Student: The target is a GIY-YIG catalytic domain-containing protein from Flavobacteriaceae.

Target sequence: MAKLEKALEEIKIYENNFRHPNLEKLEVSGLYDLFPENGTEYKIEKSWPEQWIFCGESGIYIFLDENLEIAYIGKANHFGNRFGSYFSSGVEKKCILIQNWKTIPRYVVTVAVPLTSKFENSSLEGYLLSKIVTTDNTAENKR

Starting minibinder sequence: SEAARNARIRRAQRELLEAVKEKFGDDLAASVLAQLGLTEASFDPSNVSSSLRFLAALYDRLQ

The predicted pose of the binder on its target:
Amino acid sequence: MAKLEKALEEIKIYENNFRHPNLEKLEVSGLYDLFPENGTEYKIEKSWPEQWIFCGESGIYIFLDENLEIAYIGKANHFGNRFGSYFSSGVEKKCILIQNWKTIPRYVVTVAVPLTSKFENSSLEGYLLSKIVTTDNTAENKR
Amino acid sequence: SEAARNARIRRAQRELLEAVKEKFGDDLAASVLAQLGLTEASFDPSNVSSSLRFLAALYDRLQ
């Protein structure tokens, strides 16, 4: 199972080799922790139930397990709206996973694609999926 | 499964073409495809390389 570092390398390759140099750059978030009560050894930018990093932006999201192994890659026109299909508030403000997962997501990374080039979200998604195998990008479940 | 992953990749590439048509119009999208020797019918989204060539050609036209 691929690690986050592989995805970050491929995003740099995509930016440098396939995007026009005059475009606004892709922006990659730090880690968002879905289950901060469990503790972590990683540097965390934000945690549930704080607002999503790049909440109103569009682009690509990466769901990661507790070891930073990639469970799922997807795209969103609005990250906050999209993540409502995956995560909801539980009792005591704990995150509830709405979907069934083979690899339980622990962290989220978002890659903001400038709104002026939003049409390329599908290209970046397809590129990353061509380079990265995940456990949960399957046709069996709607996502 | 590999088949399911490939289907997701094909869907993503088809959505690229539709997004470009929506933003820039059918005529520009068709012209960029024609520059690559393609039509919408012959554009094979199963090949990520073809979609990247399409995007590169589109960006050159938008400069």
């Amino acid at each position: 199972m691929a690690k986050l570092e592989k995805a970050l390398e491929e995003i740099k390759i995509y930016e440098n080799n396939f995007r026009h140099p005059n475009l606004e750059k892709l922006e990659v978030s730090g880690l968002y922790d879905l289950f901060p009560e469990n503790g972590t050894e990683y540097k965390i930018e934000k945690s549930w139930p704080e607002q999503w990093i790049f909440c109103g932006e569009s682009g690509i999201y990466i769901f990661l397990d507790e070891n930073l192994e990639i469970a799922y890659i997807g795209k969103a026109n609005h990250f906050g709206n999209r993540f409502g299909s995956y995560f909801s508030s539980g009792v005591e403000k704990k995150c509830i996973l709405i979907q069934n997962w083979k690899t339980i997501p622990r962290y989220v990374v978002t890659v903001a694609v400038p709104l002026t080039s939003k049409f390329e979200n599908s290209s970046l998604e397809g590129y990353l999926l061509s380079k990265i195998v995940t456990t949960d990008n399957t046709a069996e479940n709607k996502r | 499964s590999e088949a399911a992953r490939n289907a997701r990749i094909r869907r993503a590439q088809r959505e690229l073409l539709e997004a470009v048509k929506e933003k820039f119009g059918d005529d520009l999208a068709a012209s960029v495809l024609a520059q690559l020797g393609l039509t919408e019918a012959s554009f094979d989204p199963s090949n990520v390389s073809s979609s990247l060539r399409f995007l590169a050609a589109l960006y050159d036209r938008l400069q």

All structures here, and all verdicts on whether binding rises, falls or holds steady, are computed rather than measured.

In the first round, how does the binder with S1→E and F24→I compare with the starting design?

Tutor: It is predicted to bind more weakly. Position 1 is in the binder's opening loop and 24 in helix 1. Neither design has a reliable placement on the target, so contacts cannot explain the drop. The start remains the incumbent.

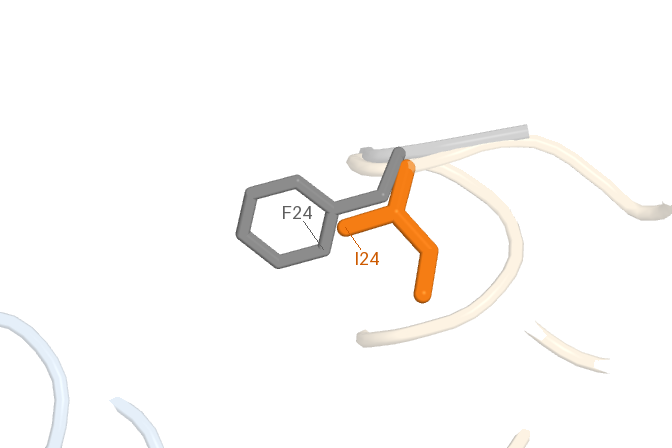
F24→I, with the old binder laid onto the new pose, old side chain gray and new orange; target residues, blue in these close-ups, are too distant to appear. Here and below, any dashes link polar atoms that lie close in one sampled model; some don't hold up in repeat predictions, and the text doesn't count them.

Student: True or false: R8→K in helix 1 with Y59→L in helix 3 weakens binding.

Tutor: True, as modelled. The pair keeps a positive charge and removes an aromatic ring, but the pose is still too uncertain to interpret. Both are dropped.

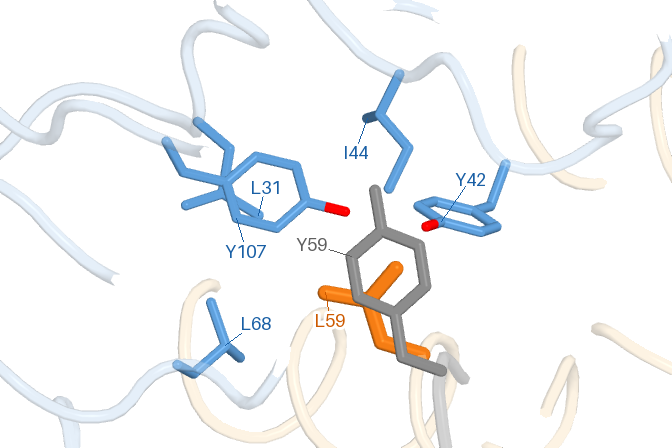
Y59→L, with the old binder laid onto the new pose, near target L31, Y42, I44, L68 and Y107.

Student: Could R5→E and V48→L give a tighter hold?

Tutor: No, the predicted hold is looser. Helix 1 has a charge reversed and helix 3 gains bulk, again with no dependable pose to read. The start stays.

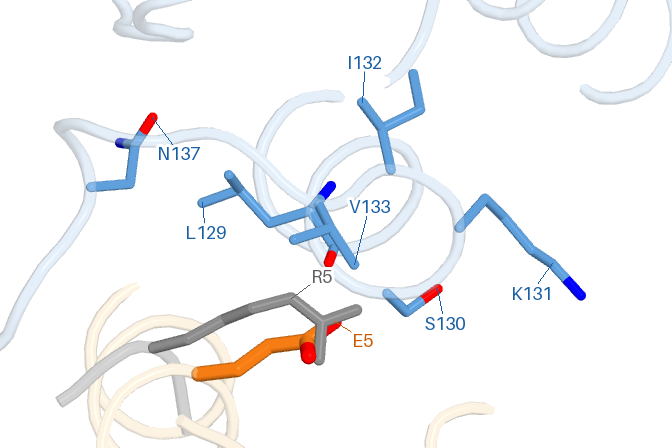
R5→E with target L129, S130, K131, I132, V133 and N137.

Student: How does L55→I, in helix 3, compare?

Tutor: It is predicted to bind far more tightly and becomes the incumbent. A credible pose emerges, with binder I55 against target F119. A greasy side chain suits that aromatic ring, but leucine is greasy too, so the contact alone does not explain such a large gain.

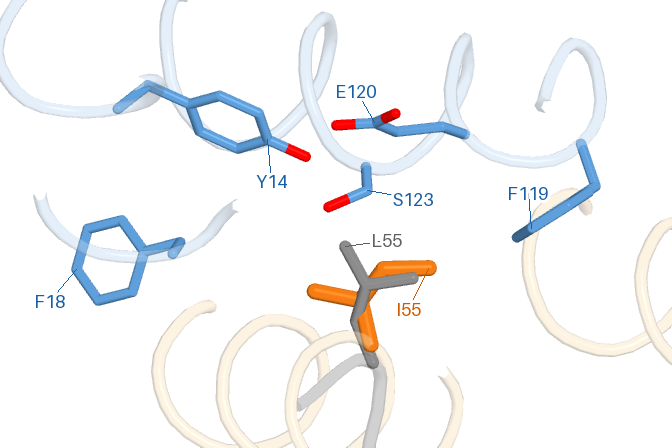
L55→I with target Y14, F18, F119, E120 and S123.

Student: True or false: V20→G with V48→N makes a weaker binder.

Tutor: True, far weaker by prediction, so the incumbent stands. Binder V20 in helix 1 rests on target F119, and V48 on target Y127 and S130; after the mutations, no clear pose remains. Glycine removes a side chain and asparagine makes a nonpolar contact polar, so either could be responsible.

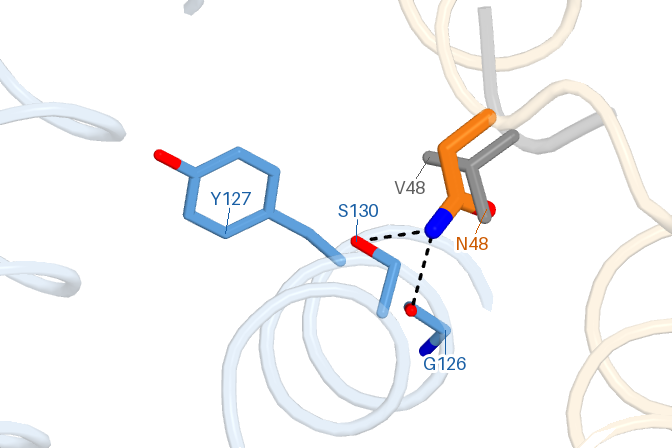
V48→N with target G126, Y127 and S130.

Student: Could I9→Q and A12→N, both in helix 1, tighten the hold?

Tutor: No, the computed hold is far looser, and both are discarded. Binder I9 lies against target L129 and S130, while A12 just grazes target S122, E125 and G126. The variant has no settled pose. Glutamine may be too polar beside that leucine, or asparagine too large for alanine's space.

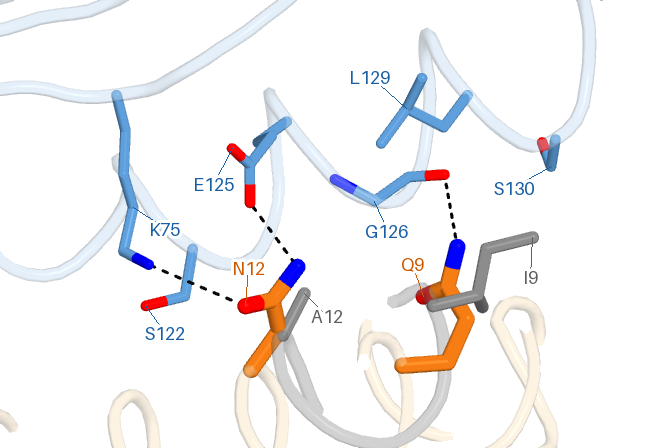
I9→Q and A12→N with target K75, S122, E125, G126, L129 and S130.

Student: How does the variant with F24→A and Y59→F bind?

Tutor: Far more weakly than the incumbent, the prediction says, so it is set aside. Binder F24 contacts target F119. Binder Y59 sits against target H20, L23, F119 and E120, hydrogen bonding to E120. One mutation removes a ring and the other a hydroxyl, and the pose becomes unreliable; their effects cannot be separated.

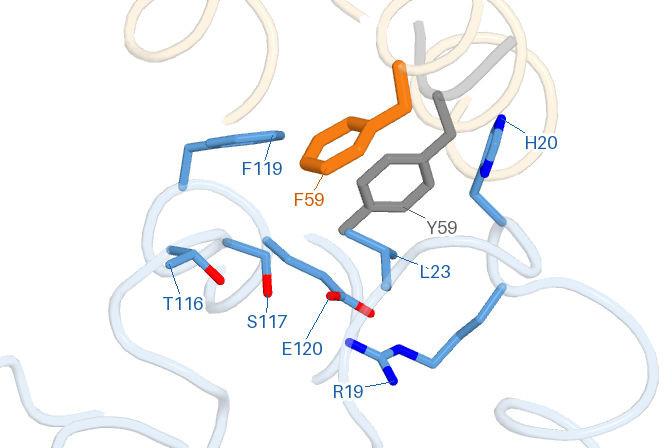
Y59→F with target R19, H20, L23, F119 and E120.

Student: True or false: S1→N weakens binding.

Tutor: False; predicted binding barely shifts. The binder's serine has no steady target contact, and asparagine only brushes target N137. This loose end seems to contribute little, and the incumbent keeps S1.

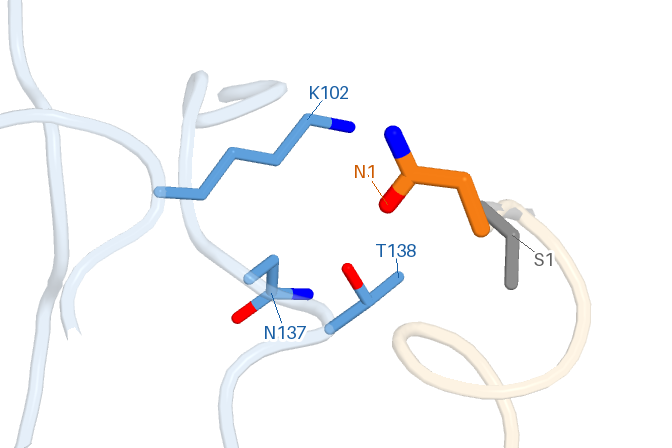
S1→N with target K102, N137 and T138.

Student: Could V48→R and L62→E, both in helix 3, improve the grip?

Tutor: No, the modelled grip is much looser, and neither is kept. Charges replace binder V48, against target Y127 and S130, and binder L62, which skims target F119. The pose is no longer trustworthy, possibly because charged groups are costly to bury beside aromatic rings.

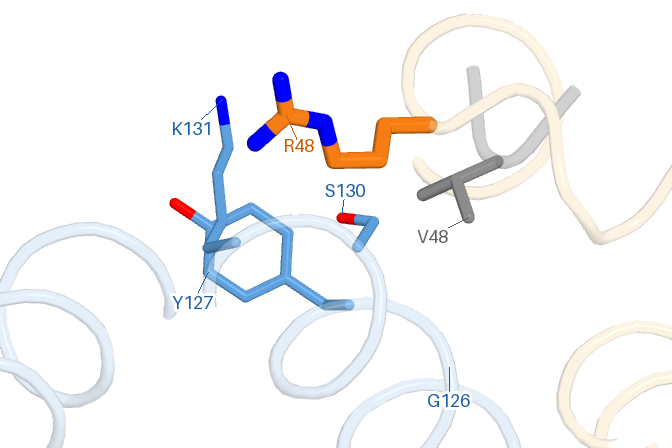
V48→R, with the variant laid onto the earlier design's pose, near target G126, Y127, S130 and K131.

Student: How does A12→H with V48→S compare?

Tutor: It is expected to bind far more weakly, leaving the incumbent in place. Histidine brings a ring to where alanine approaches target G126, and serine offers less nonpolar surface to target Y127. No definite pose survives, and either mutation could be the cause.

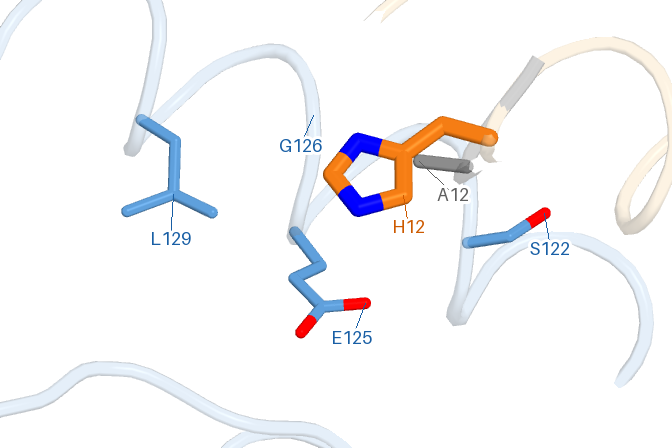
A12→H with target S122, E125, G126 and L129.

Student: True or false: R8→L gives a weaker binder.

Tutor: True, and the predicted loss is large, so R8 stays. This binder arginine lies along target Y72 and L129, hydrogen bonds to target N137 and the I73 backbone, and forms a salt bridge with target E125. Leucine merely rests against target N137, T138 and A139. Binder R5 also loses its hydrogen bond to the target's I132 backbone. The site appears to need arginine's reach and charged, hydrogen-bonding tip.

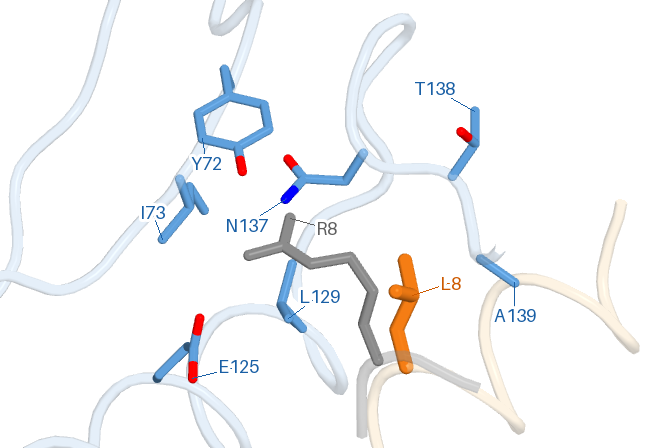
R8→L with target Y72, I73, E125, L129, N137, T138 and A139.

Student: Could L52→K, in helix 3, strengthen the hold?

Tutor: No, the computed hold is far looser, and L52 is retained. The binder's leucine nestles among target Y14, F18 and Y127, whereas the lysine variant finds no convincing pose. That aromatic patch probably prefers a hydrophobic partner to a buried charge.

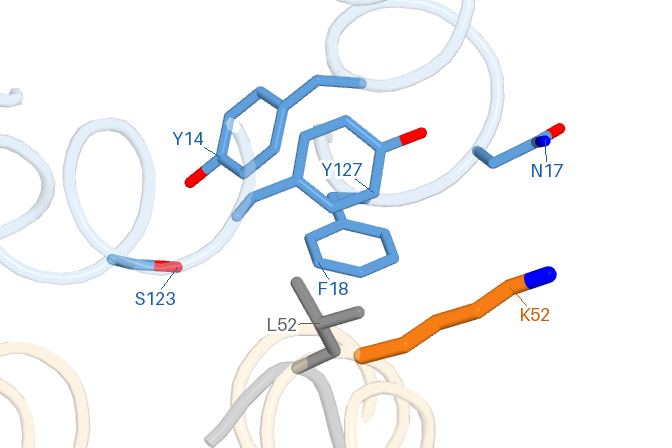
L52→K with target Y14, N17, F18, S123 and Y127.

Student: How does A12→M bind relative to the incumbent?

Tutor: Far more weakly, by prediction, so alanine stays. Its light contacts with target S122, E125 and G126 give way to an uncertain pose. Asparagine and histidine came with other mutations, but methionine stands alone and is nonpolar. All are larger than alanine, which suggests there is little room here.

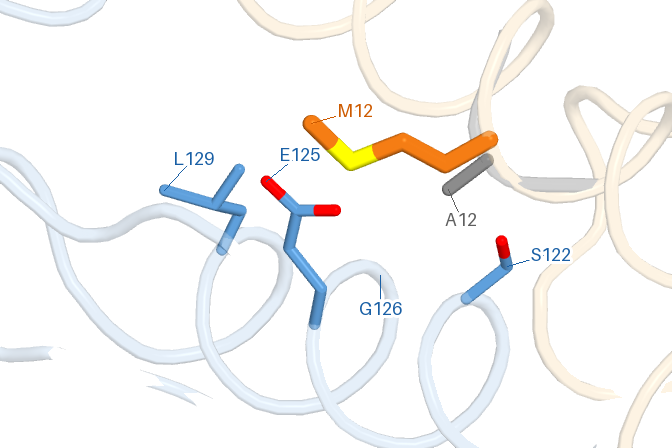
A12→M with target S122, E125, G126 and L129.

Student: True or false: A4→N in helix 1 with I55→H weakens the binder.

Tutor: True, greatly so as modelled, and both are rejected. Binder position 4 extends its contact from target T138 to N137 and A139 as well. Binder H55 keeps target F119 and adds E120, while binder R8 gains a hydrogen bond to target N141. However, binder Y59 loses its packing and hydrogen bond with E120. The more polar histidine may disturb that area, though its effect is not isolated.

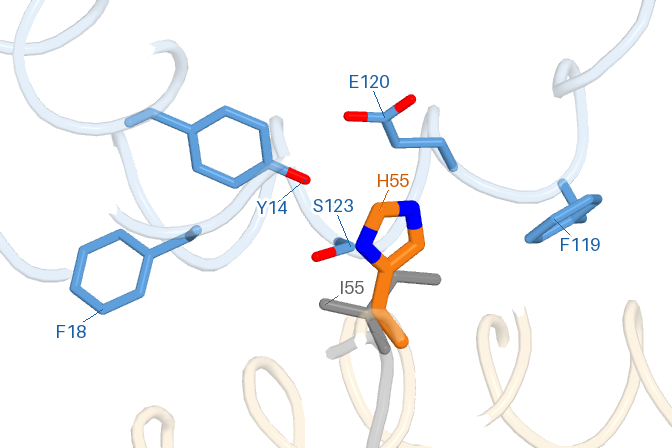
I55→H with target Y14, F18, F119, E120 and S123.

Student: Could S51→R and Y59→K, both in helix 3, give a firmer hold?

Tutor: No, the predicted hold is much looser, and the incumbent is unchanged. Binder S51 has no lasting target contact, but lysine removes the Y59 ring from target H20, L23, F119 and E120. The variant's placement is doubtful. Losing that ring is a plausible cause, although the new arginine could also interfere.

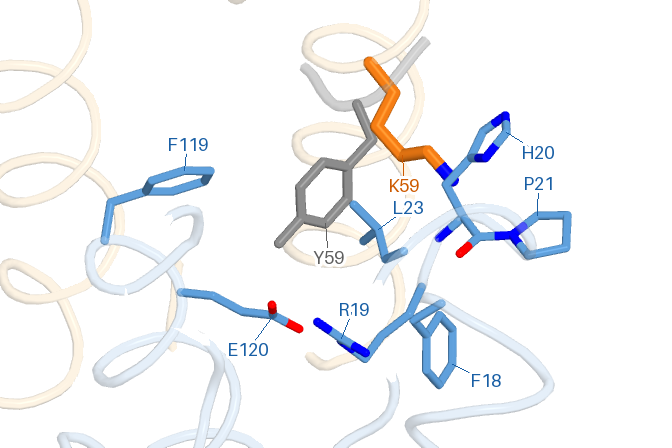
Y59→K, with the variant laid onto the earlier design's pose, near target F18, R19, H20, L23, F119 and E120.

Student: How does A4→T with L62→F fare?

Tutor: It is predicted to bind more weakly and is not adopted. Threonine touches target T138 just as alanine does. Phenylalanine loses leucine's faint contact with target F119, while binder I55 picks up target S123. These small shifts do not clearly explain the decline.

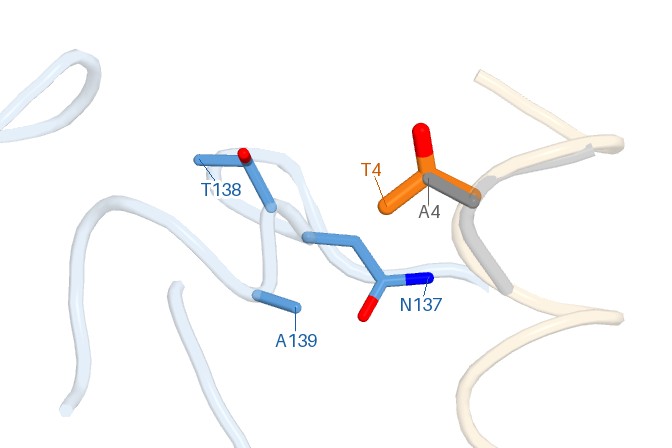
A4→T with target N137, T138 and A139.

Student: True or false: L16→F in helix 1 with A56→P in helix 3 makes binding weaker.

Tutor: False, predicted binding strengthens, and this becomes the incumbent. Binder L16 contacts only target S123, whereas F16 spreads across target F119, E120, S122 and S123. Position 56 trades a light touch on target F18 for packing against target H20. Binder S49 now meets F18, and binder D60 hydrogen bonds to H20, though I55 leaves F119 and Y59 leaves E120. The broader ring plausibly helps, but proline, which tends to bend helices, may also contribute.

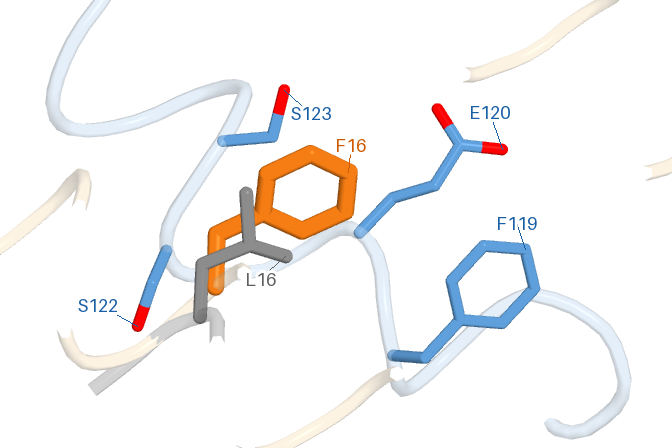
L16→F with target F119, E120, S122 and S123.

Student: Could I55→L and P56→K tighten the hold?

Tutor: Yes, the computed hold is tighter, and both enter the incumbent. Binder position 55 moves from target E120 to Y14 and F18, while position 56 leaves target H20 and lightly meets N17 and F18. Binder Y59 gains contact with target R19 and hydrogen bonds to target S117 and E120. Binder E15 loses a salt bridge to target K75, and binder V48 and S49 lose target Y127 and F18, respectively.

Leucine suits the aromatic patch, and removing proline may relax the helix, but neither earns sole credit. The start also has L55, so this position's preference seems to depend on its surroundings.

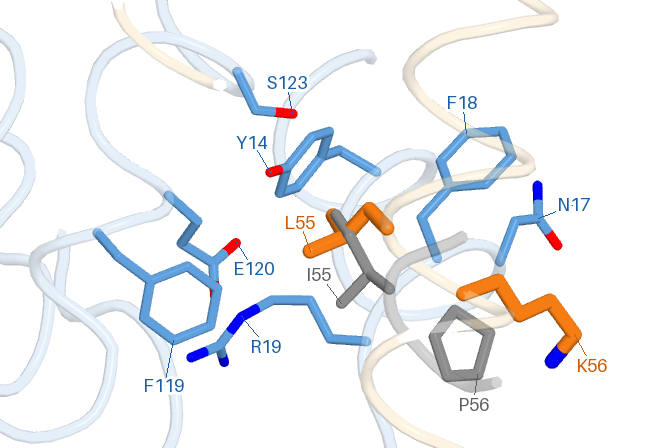
I55→L and P56→K with target Y14, N17, F18, R19, F119, E120 and S123.

Student: How does E15→D, in helix 1, compare?

Tutor: It is predicted to bind about as the incumbent does, so E15 stays. The binder's glutamate hydrogen bonds to target S122 but sits near the like charge of target E125. The shorter aspartate only grazes S122, so losing a bond and easing repulsion may cancel out.

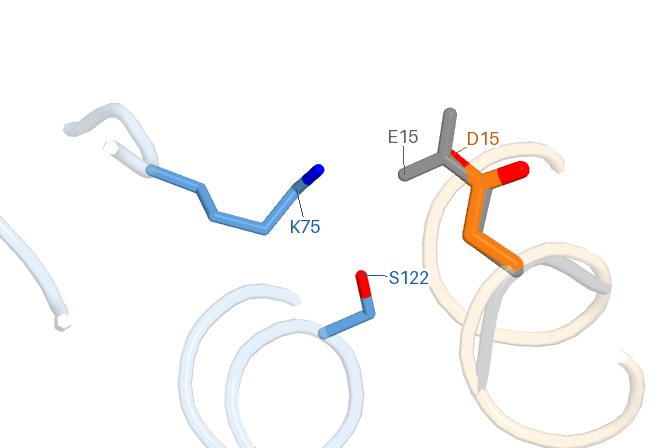
E15→D with target K75 and S122.

Student: Which design is best overall?

Tutor: The incumbent with F16, L55 and K56, predicted to bind far better than the start and with a well-defined interface. Its net mutations are just L16→F and A56→K.

Final sequence: SEAARNARIRRAQREFLEAVKEKFGDDLAASVLAQLGLTEASFDPSNVSSSLRFLKALYDRLQ

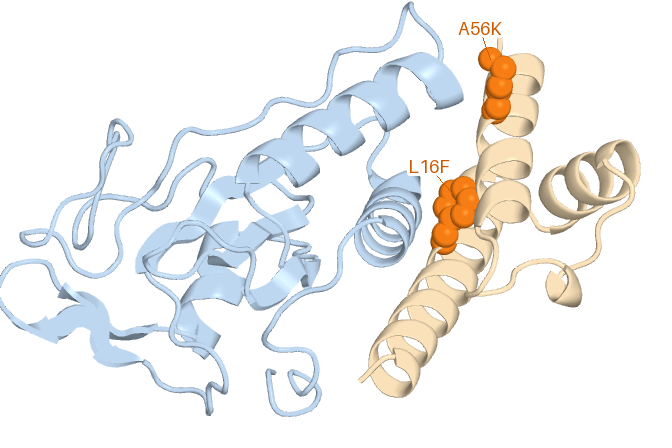
The whole final complex, target pale blue and binder pale orange, with side chains that differ from the start as orange spheres.

Student: What does this target want from a binder?

Tutor: On binder helix 1, the predictions favor arginine at 8, reaching target E125 and the I73 backbone, and a small residue at 12. Binder R5 bonds to the target backbone at L129, S130 and I132, with nonpolar I9 alongside. Binder F16, V20 and F24, joined by L58 from helix 3, give target F119 hydrophobic cover.

On helix 3, they favor nonpolar residues at 52 and 55 against target Y14 and F18, valine at 48, and tyrosine at 59, combining ring packing with hydrogen bonds to target S117 and E120. Binder positions 1 and 15 tolerate the conservative swaps tried.

The predictions argue most directly against losing R8, enlarging A12 or putting a charge at 52. They also discourage polar replacements at 9, 48 and 55 and shrinking 20, 24 or 59, though that evidence comes only from paired mutations.